Engineer: The target is shikimate dehydrogenase (NADP(+)) from Coriobacteriia.

Target sequence: MSQKTEISGHTHLISLLGSPIRHSMSPATHNLSFEKLDVDSIYVVFDVKQDDLPDIIAAMKRMDGWDGSNVTMPCKQAIIPLLDGLSDSAELMGAVNVLKKEEDGRITGHNTDGTGMMQNIRNHGEEIEGKTITVLGPGGAGSAILVQAALDGAKKVHVFAREGGPSYTRATTLLPRVQEKTGAEMILHAFESKDEMAEAIAESDILINATPVGMGDSAGETPVPAELIKEGMAVADAVYHPRMTQILKDAEAKGCKIIGGIGMMIEQAATGEEIWYGVKMPTQEILDELFPEE

Starting minibinder: VRFGDEFDDFSLEELYNYYMIASELALSDLSEDEAVAEFAKRYGPPDSPLSRTAREFARDVRENPKKKEDVREFLRILRRM

Computed backbone of the complex, before any changes:
């Protein structure tokens, strides 16, 4: 069976913008999805720098058939002044990972990392609305997650960051803005405050690791003492390799619902396709074909 | 690689891409200086925090046979993803 998509003069373009981009899995993911959905578009990458962005946006506005983009480092913030509008999540984040060219030619910016985690959690049978959630690490991924949890109706969000770190400093200004916008109670804690972590997790319905602890040189490590994890909560990890991180092992041993990070990765891509084309990515088929378990 | 403050704004995908590129260069036949120069084309000057972290990582991988083996397995798995 041929895997090749026929390209013609009718074929549209979605592009990844940023640098470096050669190792991105997004082309494989989206091109397989477009093939399965019979969407006549291709996904390619453009290795570009911040200084290139004005010319790129101008070209995108003029070129029929360039329907949208993903955006990655170092362009996610620098692109914002060039756009005609932002979604609520992108505005709160101050960072964009999706561009949509609207029917009227305006280019709008969106942030889908947080929606990816929220949908991943829902796919595992958990609801966000009304919940108390603990988010570990308000870095790039963690900020998107906490913002979207609040936008999706979480009642209270506990956020843990290393005291004195840049994420802690960022959260001191971000959390009040999120609370003002959404009404969710947003509480900043230091990882160094052990009693606060125990109390926050004890009242939480969902615990989310959004730190890189558990990947690379920290494989086998966890940001949470296992004794703080309780039966009956859901535990999600944004780390997706290894698929079974130490925090998830600890949670599973306690009888928790465990939620791996691969679903966040695929659902953020799925949200991009909904934004661009109003289609539903066949996420499970793509995971089975491109990201099989070892 | 341990992900310190220089990675604060990275998404998880960006962290994996960084780690993959740094790992490939650490395992290459390039000298340390050549590997860092190649890395710097993507992540900024050789004396920047991201490139300094990559230099330290490459040195550590090259000096530690167990870590070199772990990095090879990591790349094998991620390239199948």
């Amino acid at each position: 069976m041929s895997q090749k998509t026929e390209i013609s003069g009718h074929t549209h373009l979605i592009s990844l913008l940023g640098s470096p981009i050669r190792h991105s899995m997004s082309p494989a993911t989206h091109n397989l999805s477009f093939e399965k959905l019979d969407v006549d578009s291709i996904y390619v990458v453009f290795d570009v720098k911040q200084d290139d962005l004005p010319d790129i946006i101008a070209a995108m506005k003029r070129m029929d058939g360039w329907d949208g983009s993903n955006v990655t480092m170092p362009c996610k913030q620098a692109i914002i002044p060039l756009l005609d509008g932002l979604s609520d999540s992108a505005e709160l984040m101050g960072a964009v990972n999706v561009l949509k060219k609207e029917e009227d030619g305006r280019i709008t910016g969106h942030n889908t990392d947080g929606t990816g985690m929220m949908q991943n959690i829902r796919n595992h049978g958990e609801e966000i609305e009304g919940k108390t959630i603990t988010v570990l690490g308000p870095g790039g991924a963690g900020s998107a997650i906490l913002v979207q949890a609040a936008l999706d109706g979480a009642k209270k969000v506990h956020v843990f960051a290393r005291e004195g770190g840049p994420s802690y400093t960022r959260a001191t200004t971000l959390l009040p803005r999120v609370q003002e916008k959404t009404g969710a109670e947003m509480i900043l804690h230091a990882f160094e405050s052990k009693d606060e972590m125990a109390e926050a997790i004890a009242e939480s319905d969902i615990l989310i690791n959004a730190t890189p602890v558990g990947m690379g040189d920290s494989a086998g490590e966890t940001p949470v003492p296992a004794e703080l994890i309780k039966e009956g909560m859901a535990v999600a990890d944004a780390v997706y390799h290894p698929r079974m991180t130490q925090i998830l092992k600890d949670a599973e041993a306690k009888g928790c619902k465990i939620i791996g990070g691969i679903g966040m990765m695929i659902e953020q891509a799925a949200t991009g396709e909904e934004i661009w084309y109003g289609v539903k990515m066949p996420t499970q088929e793509i995971l089975d074909e491109l990201f099989p378990e070892e | 690689v341990r992900f310190g403050d220089e990675f604060d704004d990275f998404s998880l995908e960006e962290l994996y891409n960084y780690y993959m590129i740094a790992s490939e260069l650490a395992l290459s036949d390039l000298s340390e200086d050549e590997a860092v120069a190649e890395f710097a084309k993507r992540y900024g000057p050789p004396d920047s925090p991201l490139s300094r972290t990559a230099r330290e990582f490459a040195r550590d991988v090259r000096e530690n046979p167990k870590k070199k083996e772990d990095v090879r397995e990591f790349l094998r798995i991620l390239r199948r993803m």

Analyst: All structures and binding outcomes here are computed predictions, not laboratory measurements.

Engineer: What does R42D do to the interaction with the target?

Analyst: It is predicted to tighten it. In the binder's second helix, Arg42 rests against target Pro20. Asp42 keeps that contact and adds a salt bridge to target Arg22, which binder Ile21 now touches too. A negative side chain probably suits this arginine's neighborhood better than another positive one. R42D enters the working design.

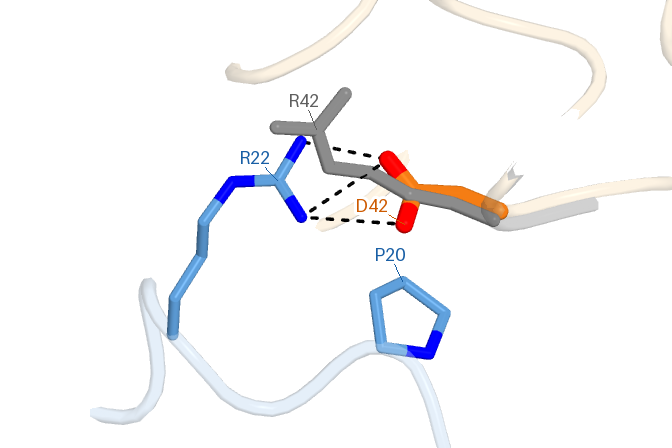
R42D beside target Pro20 and Arg22, with the old side chain gray, the new one orange and target residues blue. Throughout, dashed lines are the polar contacts of just the one model drawn; a bond that most other predictions lack is treated as absent in the text.

Engineer: Would L12M+D70K bind more weakly than the working design, or more strongly?

Analyst: More strongly, by prediction. In the first helix, Met12 retains leucine's contacts with target Ala238 and Val239, and its longer, flexible chain also reaches target Ala141. In the fourth helix, Asp70 has no stable partner, whereas Lys70 lies against target Asp217. Fuller packing or better charge matching could be responsible, but neither edit is tested alone. Both carry forward.

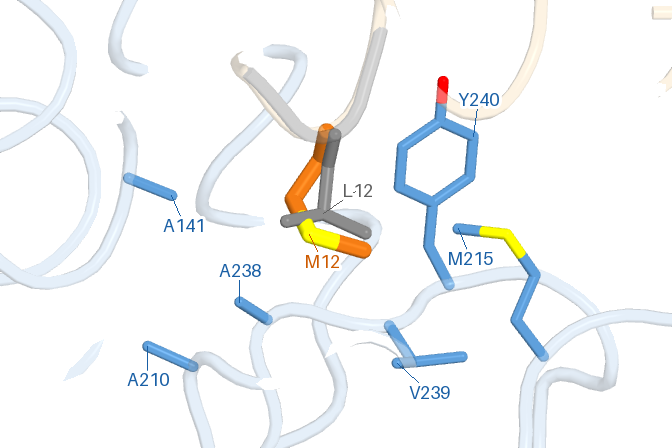
L12M among target residues including Ala141, Ala238 and Val239.

Engineer: Does R76Q cost us any binding?

Analyst: No, predicted binding holds. Arg76, in the fourth helix, only grazes target Glu294 in this model, and the shorter, neutral glutamine makes no lasting contact. There seems little to lose. The working design keeps Arg76.

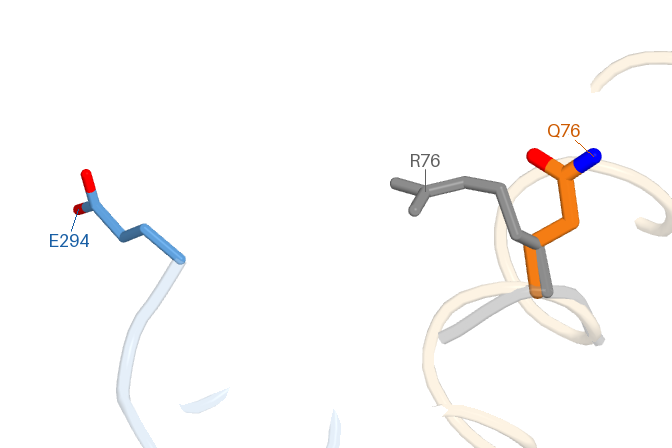
R76Q shown with target Glu294.

Engineer: How does F74D affect the interaction?

Analyst: The modelled interaction tightens. Phe74, in the fourth helix, lies against target Gly216, Asp217 and His241. Asp74 keeps only His241 as a partner, but now hydrogen-bonds to it. Meanwhile, binder Val1 and Arg2 gain hydrogen bonds to the backbone of target Asp217. A small polar group may suit the histidine while letting the binder's N-terminus settle against the neighboring loop. F74D joins the working design.

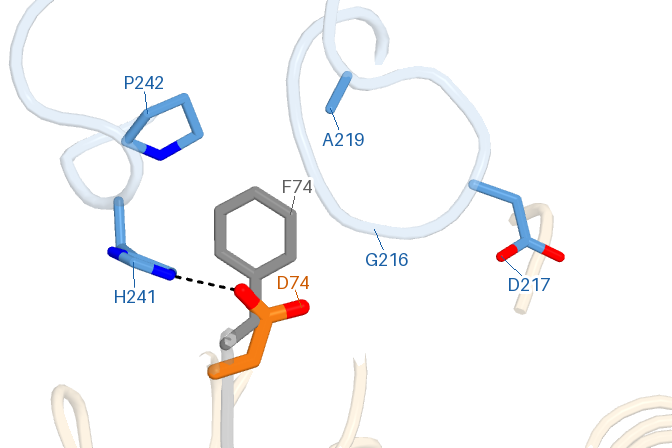
F74D with nearby target residues including Gly216, Asp217 and His241.

Engineer: Is the N17R design a weaker or a stronger binder?

Analyst: Probably neither; the predictions are roughly equal. Asn17, in the first helix, just brushes target His23 and Ser24. Arg17 hydrogen-bonds to target Thr72 and the backbone of target Pro20, and binder Glu24 gains packing against His23. The contacts don't explain why these additions bring no benefit. Asn17 stays.

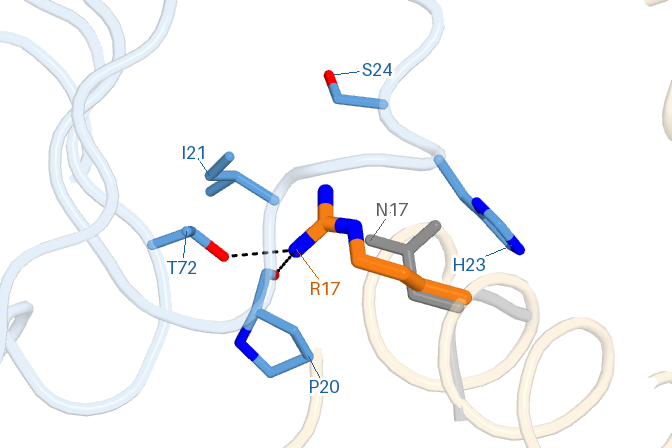
N17R near target Pro20, His23, Ser24 and Thr72.

Engineer: Do we give up any binding with E13H+E24G?

Analyst: No, computed binding is about level. Both sit in the first helix. His13 trades glutamate's hydrogen bond to target Ser24 for packing against target Met265, while Gly24 has no side chain to keep the bond to target His23. Binder Met20 and Ile21 lose some packing, while binder Glu14 and Asn17 gain contacts. These shifts may offset one another. Neither edit is kept.

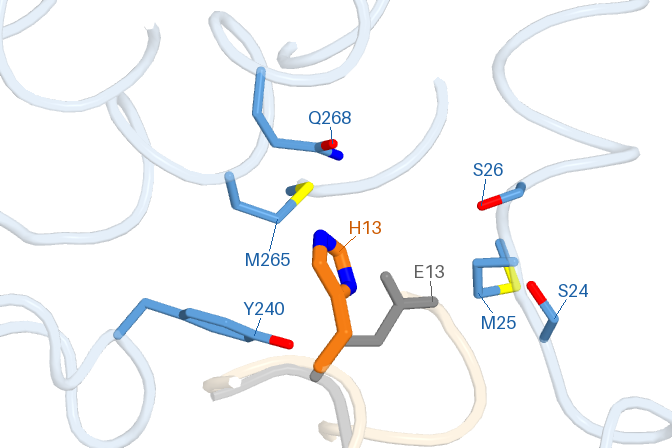
E13H among target residues including Ser24, Tyr240 and Met265.

Engineer: Tell me what Y16F does to the interaction.

Analyst: Nothing notable is predicted. Tyr16, in the first helix, nestles against target Met215, Tyr240 and His241, hydrogen-bonding to the backbone of the latter two. Phenylalanine lacks the hydroxyl and loses those bonds but preserves the packing, suggesting that the ring matters more. The working design retains Tyr16.

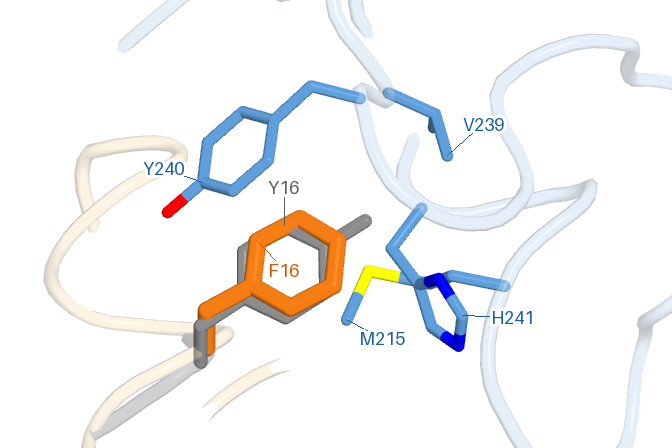
Y16F beside target Met215, Val239, Tyr240 and His241.

Engineer: Would M81I weaken binding or strengthen it?

Analyst: It is expected to bind about equally. Met81, the binder's last residue, touches target Tyr240 and Phe291. The branched isoleucine keeps Phe291 and exchanges Tyr240 for target Met25. This hydrophobic patch apparently accepts either shape. Met81 remains.

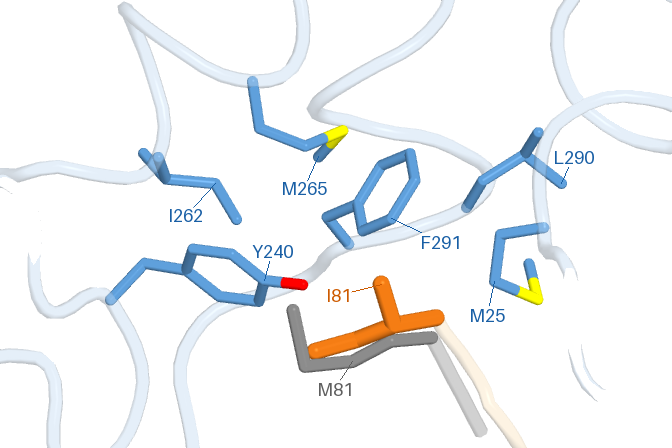
M81I with target residues including Met25, Tyr240 and Phe291.

Engineer: Is there a binding cost to E24R?

Analyst: None is predicted; binding holds. Like glutamate, Arg24 hydrogen-bonds to target His23, and it also leans against that residue, though binder Glu13, Met20 and Ile21 lose contacts. Histidine can donate or accept hydrogen bonds, which may explain why either charge fits. The working design keeps Glu24.

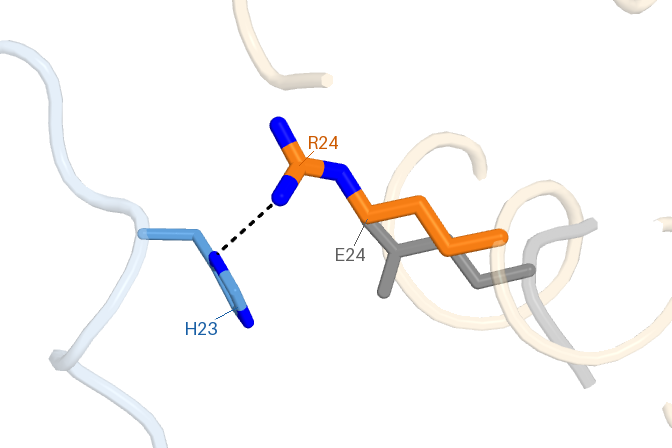
E24R next to target His23.

Engineer: What happens to the interaction with S11D+E13D?

Analyst: It stays much the same in the model. Ser11, in the loop before the first helix, skims target Lys76, Asp113 and Ala141. Asp11 forms a salt bridge with that lysine but sits close to the negative Asp113, so attraction and repulsion may cancel. Shortening Glu13 to aspartate moves its hydrogen bond from target Ser24 to target Tyr240. Neither edit carries forward.

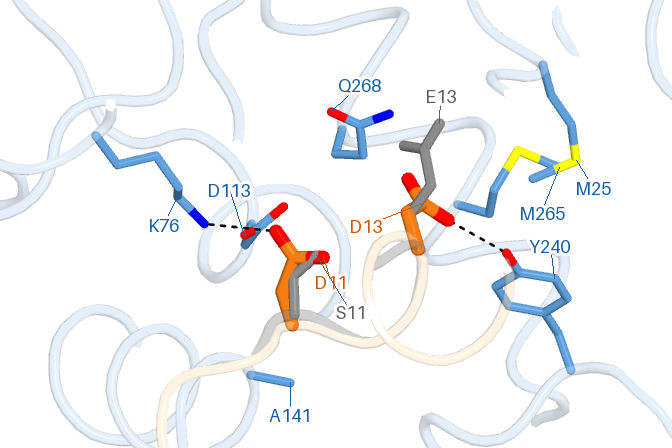
S11D+E13D with target residues including Lys76, Asp113 and Tyr240.

Engineer: Would E24G+D60S bind less tightly than the working design, or more?

Analyst: About as tightly, the predictions suggest. Gly24 again gives up the bond to target His23, while binder Met20 and Ile21 lose contact with target His23 and Arg22, respectively. In the third helix, Ser60 removes a negative charge near target Asp217 and finds no steady partner. Relief there could balance the losses, or both edits could matter little. The working design is unchanged.

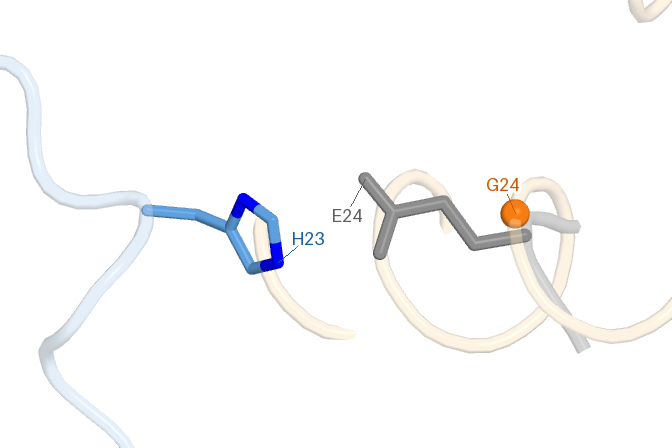
E24G beside target His23.

Engineer: Does I21Q sacrifice any binding?

Analyst: No, modelled binding is similar. Ile21, in the first helix, spans target Pro20, Arg22 and His23. The polar glutamine keeps only His23, against which binder Glu24 now packs as well. The wider hydrophobic contact appears dispensable, but Ile21 stays.

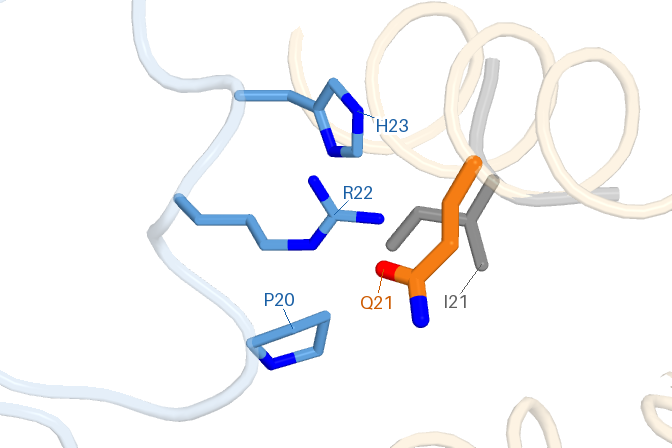
I21Q near target Pro20, Arg22 and His23.

Engineer: What does K70R do to the interaction?

Analyst: It is predicted to hold steady. In the working design, Lys70 now hydrogen-bonds to the backbone of target Gly216, which Arg70 only brushes. That bond seems unnecessary, at least with the positive charge preserved. Lys70 is retained.

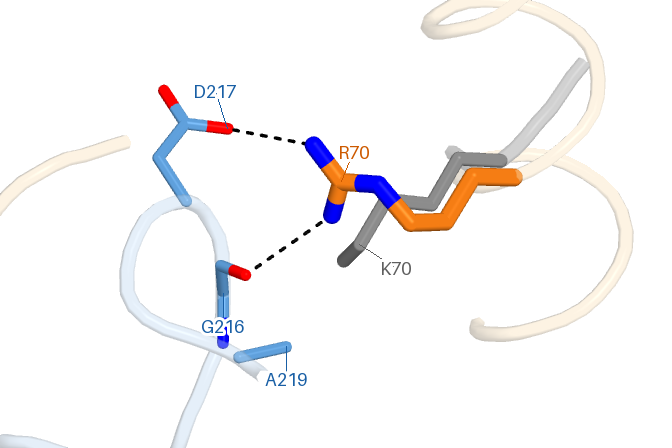
K70R alongside target Gly216, Asp217 and Ala219.

Engineer: Would the R76Y design be weaker or stronger?

Analyst: Likely neither; computed binding is comparable. Arg76 forms a salt bridge with target Glu294 in the current model, and tyrosine has no stable contact. However, binder Glu73 also stops sitting near that like-charged glutamate, which may compensate. Together with R76Q, this suggests a tolerant position. The edit is not kept.

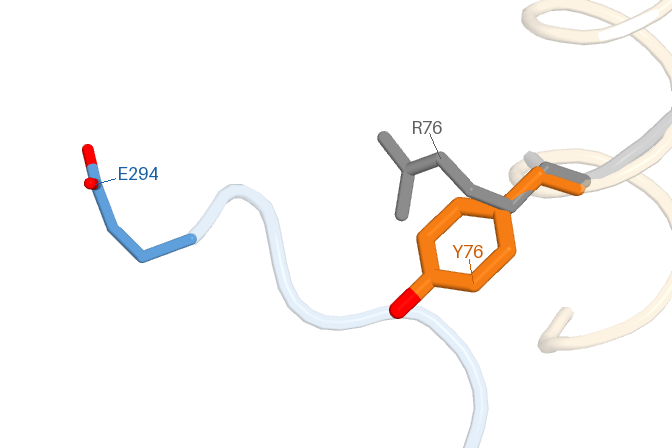
R76Y shown with target Glu294.

Engineer: Which design is best overall?

Analyst: The one carrying L12M+R42D+D70K+F74D, which is predicted to bind far better than the start.

Final sequence: VRFGDEFDDFSMEELYNYYMIASELALSDLSEDEAVAEFAKDYGPPDSPLSRTAREFARDVRENPKKKEKVREDLRILRRM

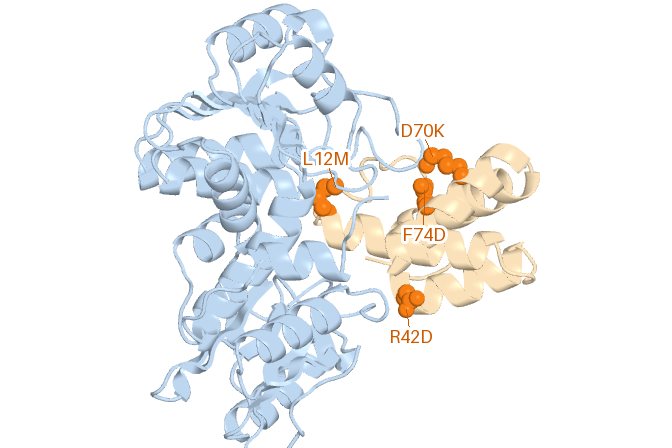
The final complex, with the target pale blue, the binder pale orange and side chains that differ from the start as orange spheres.

Engineer: What does this target want from a binder?

Analyst: The predictions favor a hydrophobic center surrounded by matched polar groups. Binder Phe3, Leu15 and Tyr16 gather around target Met215, and binder Phe10 and Tyr43 cover target Met73. Binder Asp5, Asp8 and Glu14 pair with target Arg162, Arg170 and Lys76, respectively. Apart from Tyr16, where either aromatic ring serves, these roles are inferred from contacts alone.

The favored edits put an acid at binder position 42, facing target Arg22, and a small hydrogen-bonding residue at 74, facing target His241. Methionine at 12 and lysine at 70 are favored as a pair, with arginine a comparable choice at 70.

Avoid returning to arginine at 42 or bulky phenylalanine at 74, and be wary of adding an acid where target Lys76 and Asp113 sit together. Binder positions 13, 17, 21, 24, 76 and 81 tolerate the substitutions tried without improving, so an extra contact alone is no reason to expect tighter binding.